# Sequence replacements in a nanobody against a YwpF-like protein

Target, a YwpF-like protein from Bacillaceae: MKTFKLISLEVLEKYGDELQSKEIDLFDGLIIDREVDSKRWLIECYIPKKNMEFFKEKKSKNQEIVVQVRITKQTNPKATIVAMVRDVNEIEEHMNVILMGNMVNREREQVEKMLQELIEAGYQGESLLNKFKSKNQESFF

Starting nanobody: QLQLVESGGGLVQAGGSMRLSCAASRNVEGYLLGWHRQAPGKQRELVAKILILPPYYADSVKGRFTISRDNTKNTVYLQMNSLKVEDTAVYYCAARDLETGKYYWGQGTQVTVSS

The two are predicted to dock like this:
Amino acid sequence: MKTFKLISLEVLEKYGDELQSKEIDLFDGLIIDREVDSKRWLIECYIPKKNMEFFKEKKSKNQEIVVQVRITKQTNPKATIVAMVRDVNEIEEHMNVILMGNMVNREREQVEKMLQELIEAGYQGESLLNKFKSKNQESFF
Amino acid sequence: QLQLVESGGGLVQAGGSMRLSCAASRNVEGYLLGWHRQAPGKQRELVAKILILPPYYADSVKGRFTISRDNTKNTVYLQMNSLKVEDTAVYYCAARDLETGKYYWGQGTQVTVSS
Repeated sequence: MKTFKLISLEVLEKYGDELQSKEIDLFDGLIIDREVDSKRWLIECYIPKKNMEFFKEKKSKNQEIVVQVRITKQTNPKATIVAMVRDVNEIEEHMNVILMGNMVNREREQVEKMLQELIEAGYQGESLLNKFKSKNQESFF
Repeated sequence: QLQLVESGGGLVQAGGSMRLSCAASRNVEGYLLGWHRQAPGKQRELVAKILILPPYYADSVKGRFTISRDNTKNTVYLQMNSLKVEDTAVYYCAARDLETGKYYWGQGTQVTVSS
């Protein structure tokens, strides 16, 4: 396993007809290459407690989320991960969240364009991500 | 298959300290490791768990218990200080496969705190 510093975390969400990104403040964060064939990337984050309801809902409904992350250096390009919420814990006035998923071998802007096009085609929720994954099946790592 | 073996339990007076150890049969890097306990007549409850970032602790043990892990020894520890009679329970080591959600459990070790 290889551990890297997580510099930033954003969650991509559908709001109405548009894809928007919500930046999540990180008090601390790590991204781990599990060096396996599936669900290769593990993210652990220490973040503000106000995010609790969002992540708890995604975990309880077993819903995937799309996140964009900066790894190691502020100057690195953002990478996109389609992830599941694996654990969510309240810790004092903050919270811990654990995500696990696959990285998309696409530039951030290309991912956003593809997701926006699918939204305009009427896809939403689980069907949106399933369609996105099928269009990018060979690009996940 | 992942096997977990606890050690370090026993009898201790209130106010005392005890350290539990749990040895895993193989590499546990990437597993969410933890300790649970079950007191007589009660449901098993989470005590502490750790991945890499600062651990989670149940409110009842904060400031008194410390979980740690040594991945080079495939071992997780629970340092228990300022023990209370209410801490009397069977303590179980747990490892959770974060991909599948499956738990692996040790056999448990009895901790008895006498007044």

The site lies mostly on strands, where the target's hydrophobic Leu30, Ile32, Leu42 and Ile98 sit among charged Glu44, Arg86 and Asp87. The nanobody approaches mainly through its CDR2 and CDR3 loops. Numbering is sequential along each chain, following no antibody scheme.

All structures and binding outcomes here are computed, not measured.

## Round 1: P54S and L98M

How do P54S and L98M affect binding strength?

Prediction: It decreases, so the starting design remains the running best. In CDR2, Pro54 only grazes the target, while serine adds a backbone hydrogen bond to target Glu44 and meets Tyr46. In CDR3, methionine keeps leucine's backbone bond to target Arg86 but packs against Ile98 instead of Leu42. These contacts do not explain the loss.

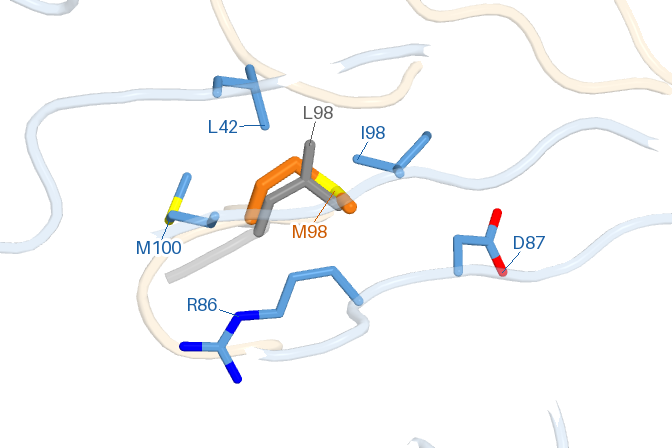
L98M near target Leu42, Arg86 and Ile98, with the old side chain gray, the new one orange and target residues blue. In every panel, a dashed line is a polar contact in that particular model; a bond that most other predictions lack is treated as absent in the text.

## Round 2: L32P and Y56I

If L32P and Y56I were the only differences, would binding remain the same?

Prediction: No, it would fall sharply, and both are dropped. Binder position 56 trades target Asn89 for Tyr46, Ile91 and Asn96, while position 32 in CDR1 remains peripheral. Proline may distort that loop, but neither replacement is tested alone.

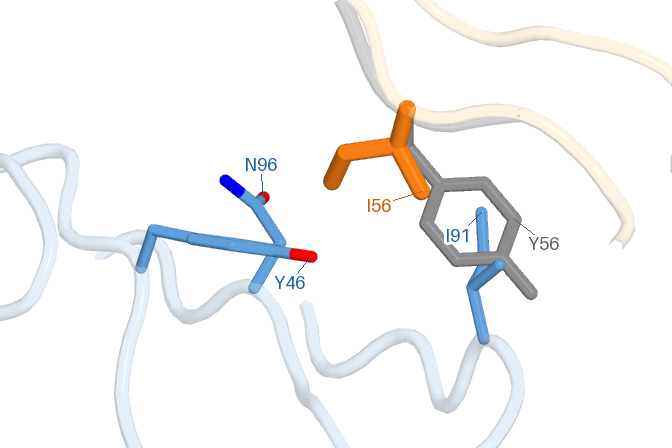
Y56I beside target Tyr46, Ile91 and Asn96, with the old binder laid onto the new pose.

## Round 3: G30N, L51I and Y56P

What is the net effect of G30N, L51I and Y56P?

Prediction: A large loss in binding, and none is kept. Beforehand, binder Gly30 grazes target Met1 and Leu42, binder Leu51 rests against target Leu42, Glu44 and Ile98, and binder Tyr56 meets target Asn89. The variant cannot be placed reliably. Losing glycine and adding proline both restrict the backbone, which may disturb the loops.

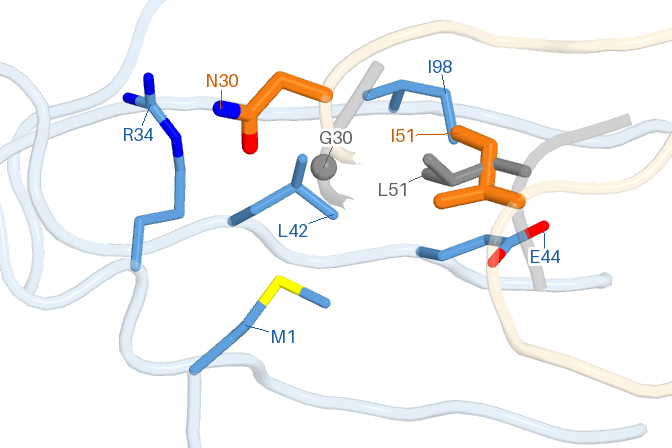
L51I and G30N with target Met1, Leu42, Glu44 and Ile98.

## Round 4: I52R

Claim: I52R binds better than the running best. Agree or disagree?

Prediction: Agree, and I52R is carried forward. This CDR2 arginine preserves isoleucine's packing against target Leu30 and Ile32 and its backbone bond to Glu44, while adding a hydrogen bond to Thr3. Its long stem plausibly substitutes for isoleucine while its tip reaches polar groups.

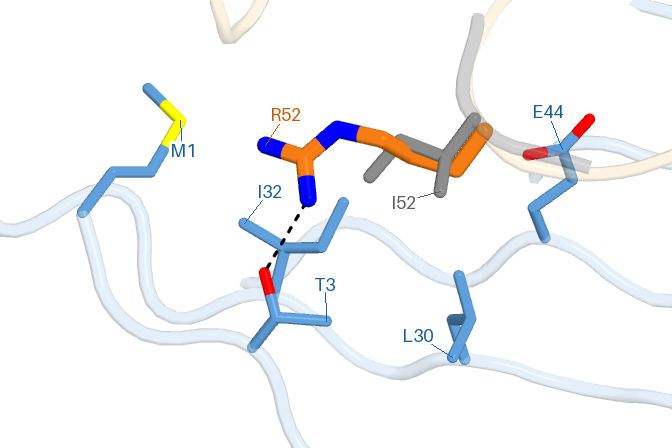
I52R with target Thr3, Leu30, Ile32 and Glu44.

## Round 5: K49L and Y56H

Do K49L and Y56H compromise recognition of the target?

Prediction: No, recognition is about the same, and the running best stands. In CDR2, Lys49's salt bridge to target Asp87 and hydrogen bond to Asn89 give way to leucine packing against Asn96. Binder position 56 moves from target Asn89 to Tyr46. The pose shifts, and new framework contacts with target Ile91 and Glu92 may offset the losses.

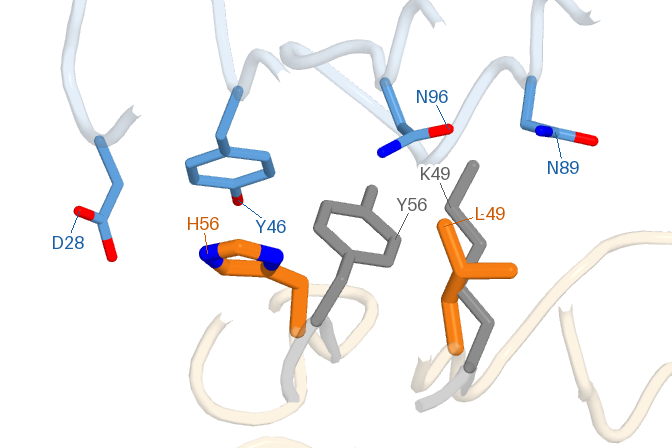
Y56H and K49L near target Tyr46, Asn89 and Asn96, with the old binder laid onto the new pose.

## Round 6: L53P, Y56P and L98F

Would I regret ordering L53P, Y56P and L98F?

Prediction: Probably; binding gets far worse, and all are dropped. Binder Leu53 normally lies along target Asp28 to Leu30 and bonds through its backbone to Glu44, while binder Tyr56 and Leu98 meet target Asn89 and Leu42, respectively. No dependable pose emerges. Prolines lack a backbone NH and could disrupt CDR2, though the bulkier phenylalanine may also contribute.

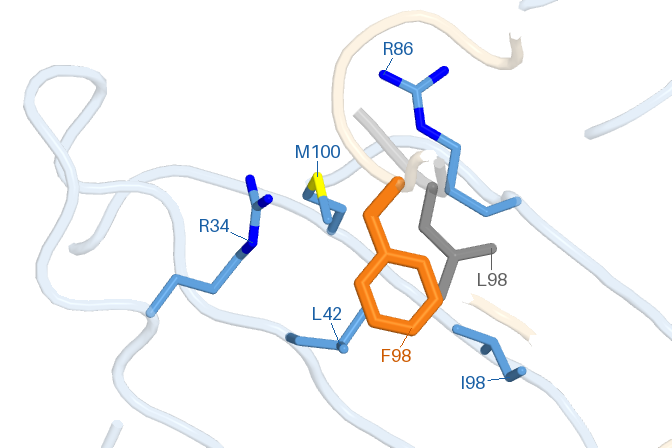
L98F laid onto the earlier pose, near target Leu42, Arg86 and Ile98.

## Round 7: L32I, R52G and Y56F

What impact do L32I, R52G and Y56F have on binding strength?

Prediction: It decreases, and the running best stays. Glycine retains the backbone bond to target Glu44 but gives up arginine's contacts with Thr3, Leu30 and Ile32, a likely cost. Binder Ile32 sits closer than leucine to target Asp87 and Ile98, and binder Phe56 still meets target Asn89. CDR3 also loses a salt bridge to target Arg40.

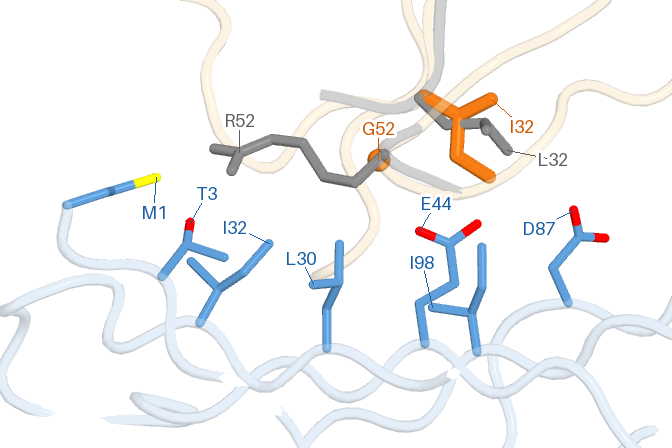
R52G and L32I with target Thr3, Leu30, Ile32, Asp87 and Ile98.

## Round 8: L51F and G101E

With only L51F and G101E changed, would binding stay the same?

Prediction: No, it would increase, and both join the running best. Phenylalanine keeps leucine's contacts with target Leu42, Glu44 and Ile98 and extends to Ile32. In CDR3, Gly101 has no lasting contact, whereas glutamate forms a salt bridge with target Arg86. Fuller hydrophobic packing, charge pairing or both could account for the gain.

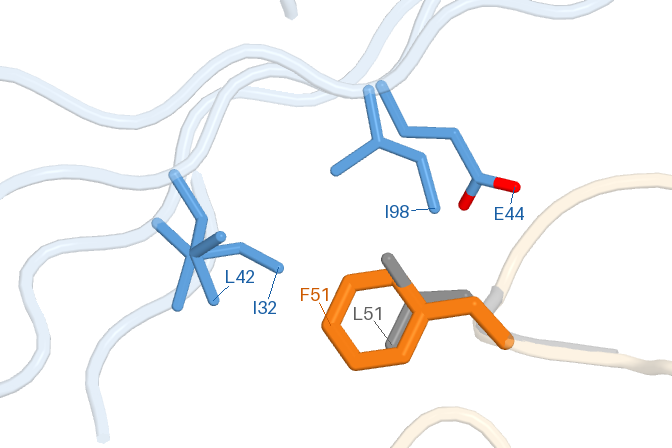
L51F with target Ile32, Leu42, Glu44 and Ile98.

## Round 9: K49N

What is the net effect of K49N on binding?

Prediction: A net loss, so lysine stays. Asparagine hydrogen-bonds to target Asp87, but the salt bridge and the bond to Asn89 disappear. Lysine's charge and reach probably help in this pose; the leucine variant of round 5 manages without them, but in a shifted pose.

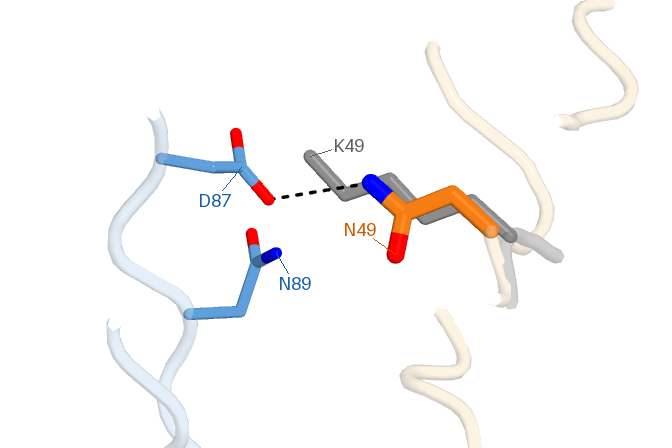
K49N with target Asp87 and Asn89.

## Round 10: P54S, P55Y and Y56F

Claim: P54S, P55Y and Y56F make a better binder. Agree or disagree?

Prediction: Disagree; it binds worse and is set aside. Both CDR2 prolines only brush target Ile91. Serine adds hydrogen bonding to target Glu44, tyrosine packs against Ile91, and phenylalanine keeps the Asn89 contact. However, neighboring binder residues lose packing against target Leu30 and Cys45, suggesting that the prolines help shape the loop.

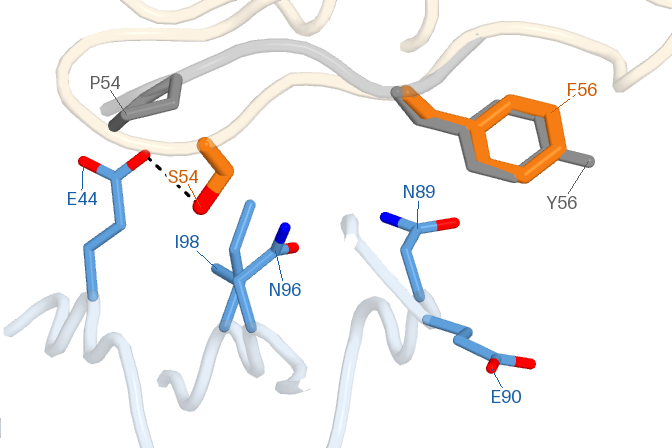
P54S and Y56F near target Glu44, Asn89 and Asn96, with the old binder laid onto the new pose.

## Round 11: E29D and K102E

Do E29D and K102E compromise recognition?

Prediction: No, it is essentially unaffected, and neither is adopted. The shorter acid in CDR1 still touches target Met1. Position 102 in CDR3 has no persistent contact with either charge, which probably explains why the reversal is tolerated.

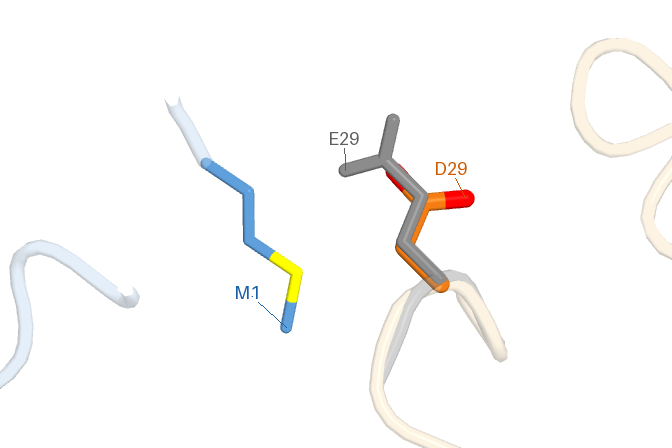
E29D beside target Met1.

## Round 12: L32H and R96W

Are L32H and R96W an order I'd regret?

Prediction: Probably; binding falls steeply, and both are discarded. Histidine turns leucine's packing against target Asp87 into a hydrogen bond. In CDR3, however, tryptophan forfeits Arg96's salt bridge to that aspartate and its bond to the backbone of target Arg86. Binder Glu99 also loses its backbone bond there, so a broken polar network is a plausible cause.

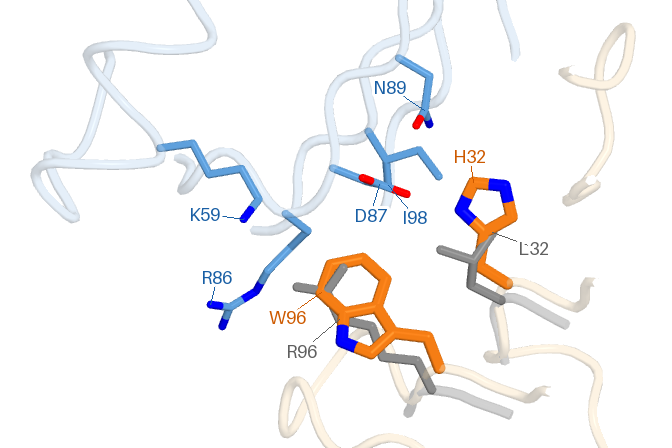
R96W and L32H with target Arg86, Asp87 and Ile98.

## Round 13: K49I, P55W and E101W

How do K49I, P55W and E101W affect binding strength?

Prediction: It decreases greatly, leaving the running best unchanged. The replacements remove charged partners of target Asp87 and Arg86 and put a bulky ring where proline skims Ile91. Without a trustworthy pose or separate tests, the cause remains uncertain.

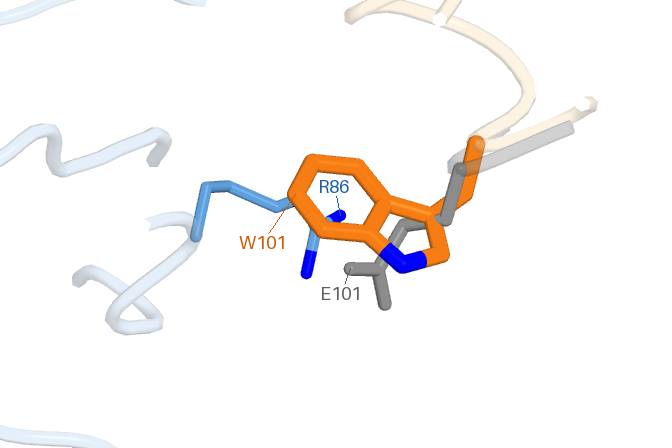
E101W laid onto the earlier pose, beside target Arg86.

## Round 14: F51T

If F51T were the only difference, would binding remain the same?

Prediction: No, it would decrease, so phenylalanine stays. Threonine loses target Ile32 and Leu42 and scarcely reaches Glu44 and Ile98. Binder Arg52 gains a salt bridge to target Glu44, but binder Leu53 loses its backbone bond there. Threonine seems too small and polar for this patch.

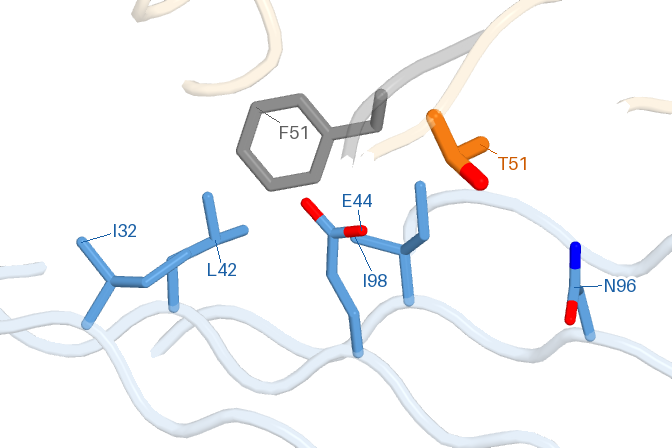
F51T with target Ile32, Leu42, Glu44 and Ile98.

## Round 15: L98D

What is the net effect of L98D?

Prediction: A large loss in binding, so leucine is retained. Binder Leu98 nestles against target Leu42 and Ile98 and bonds through its backbone to Arg86. The aspartate variant has no reliable placement, plausibly because burying a charge against these hydrophobic residues is costly.

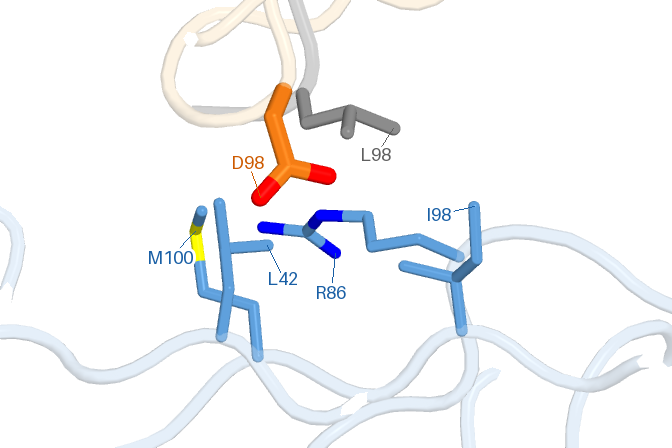
L98D laid onto the earlier pose, near target Leu42, Arg86 and Ile98.

## Round 16: E29D, Y31F and L32I

Claim: E29D, Y31F and L32I improve on the running best. Agree or disagree?

Prediction: Agree, binding improves, and these CDR1 replacements are kept. Binder Asp29 still meets target Met1, and position 31 stays out of steady contact. Isoleucine adds target Ile98 to leucine's Asp87 contact, which may help, although L32I is never isolated and also appears in round 7's poorer variant. Binder Arg52 loses its bond to target Thr3, suggesting that bond is dispensable.

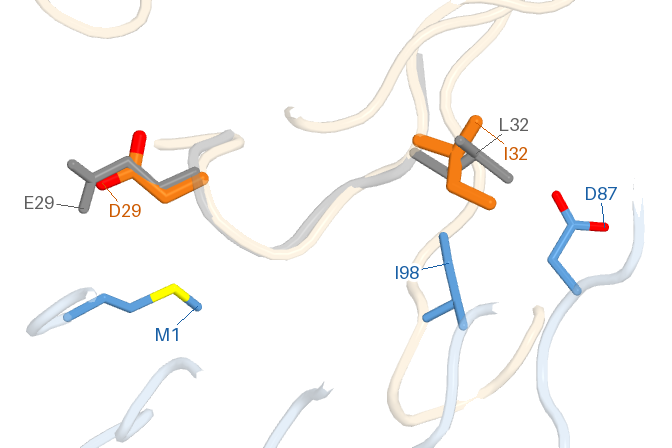
L32I and E29D with target Met1, Asp87 and Ile98.

## The resulting design

The overall best carries E29D, Y31F, L32I, L51F, I52R and G101E. It has a confidently modelled interface and is predicted to bind far better than the start.

Final sequence: QLQLVESGGGLVQAGGSMRLSCAASRNVDGFILGWHRQAPGKQRELVAKIFRLPPYYADSVKGRFTISRDNTKNTVYLQMNSLKVEDTAVYYCAARDLETEKYYWGQGTQVTVSS

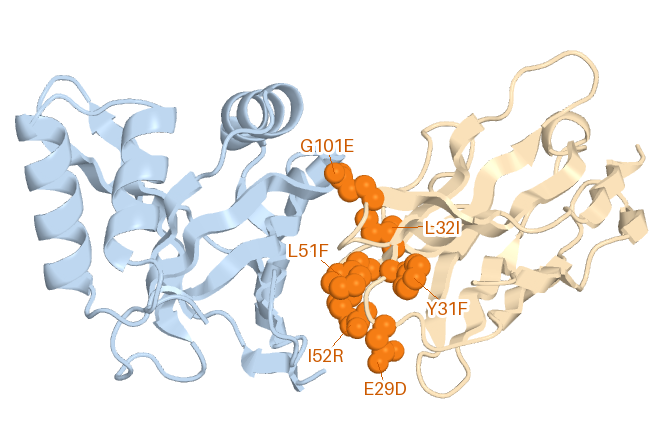
The final complex, with the target pale blue, the binder pale orange and side chains that differ from the start as orange spheres.

## What this target wants

The predictions favor hydrophobic cover over target Ile32, Leu42 and Ile98, supplied by binder Phe51 and Leu98, perhaps aided by binder Ile32. Alongside, binder Arg52 and Leu53 offer aliphatic packing against target Leu30 and backbone bonds to Glu44.

Around this core, they favor complementary charges: binder Lys49 and Arg96 for target Asp87, binder Glu99 for target Arg34, and binder Glu101 for target Arg86.

Single replacements argue against a small polar residue at binder position 51, an acid at 98 and asparagine at 49. Combined replacements suggest, less firmly, avoiding new prolines in CDR1 or CDR2, serine at 54, glycine at 52 and tryptophan in place of the charged residues at 96 and 101.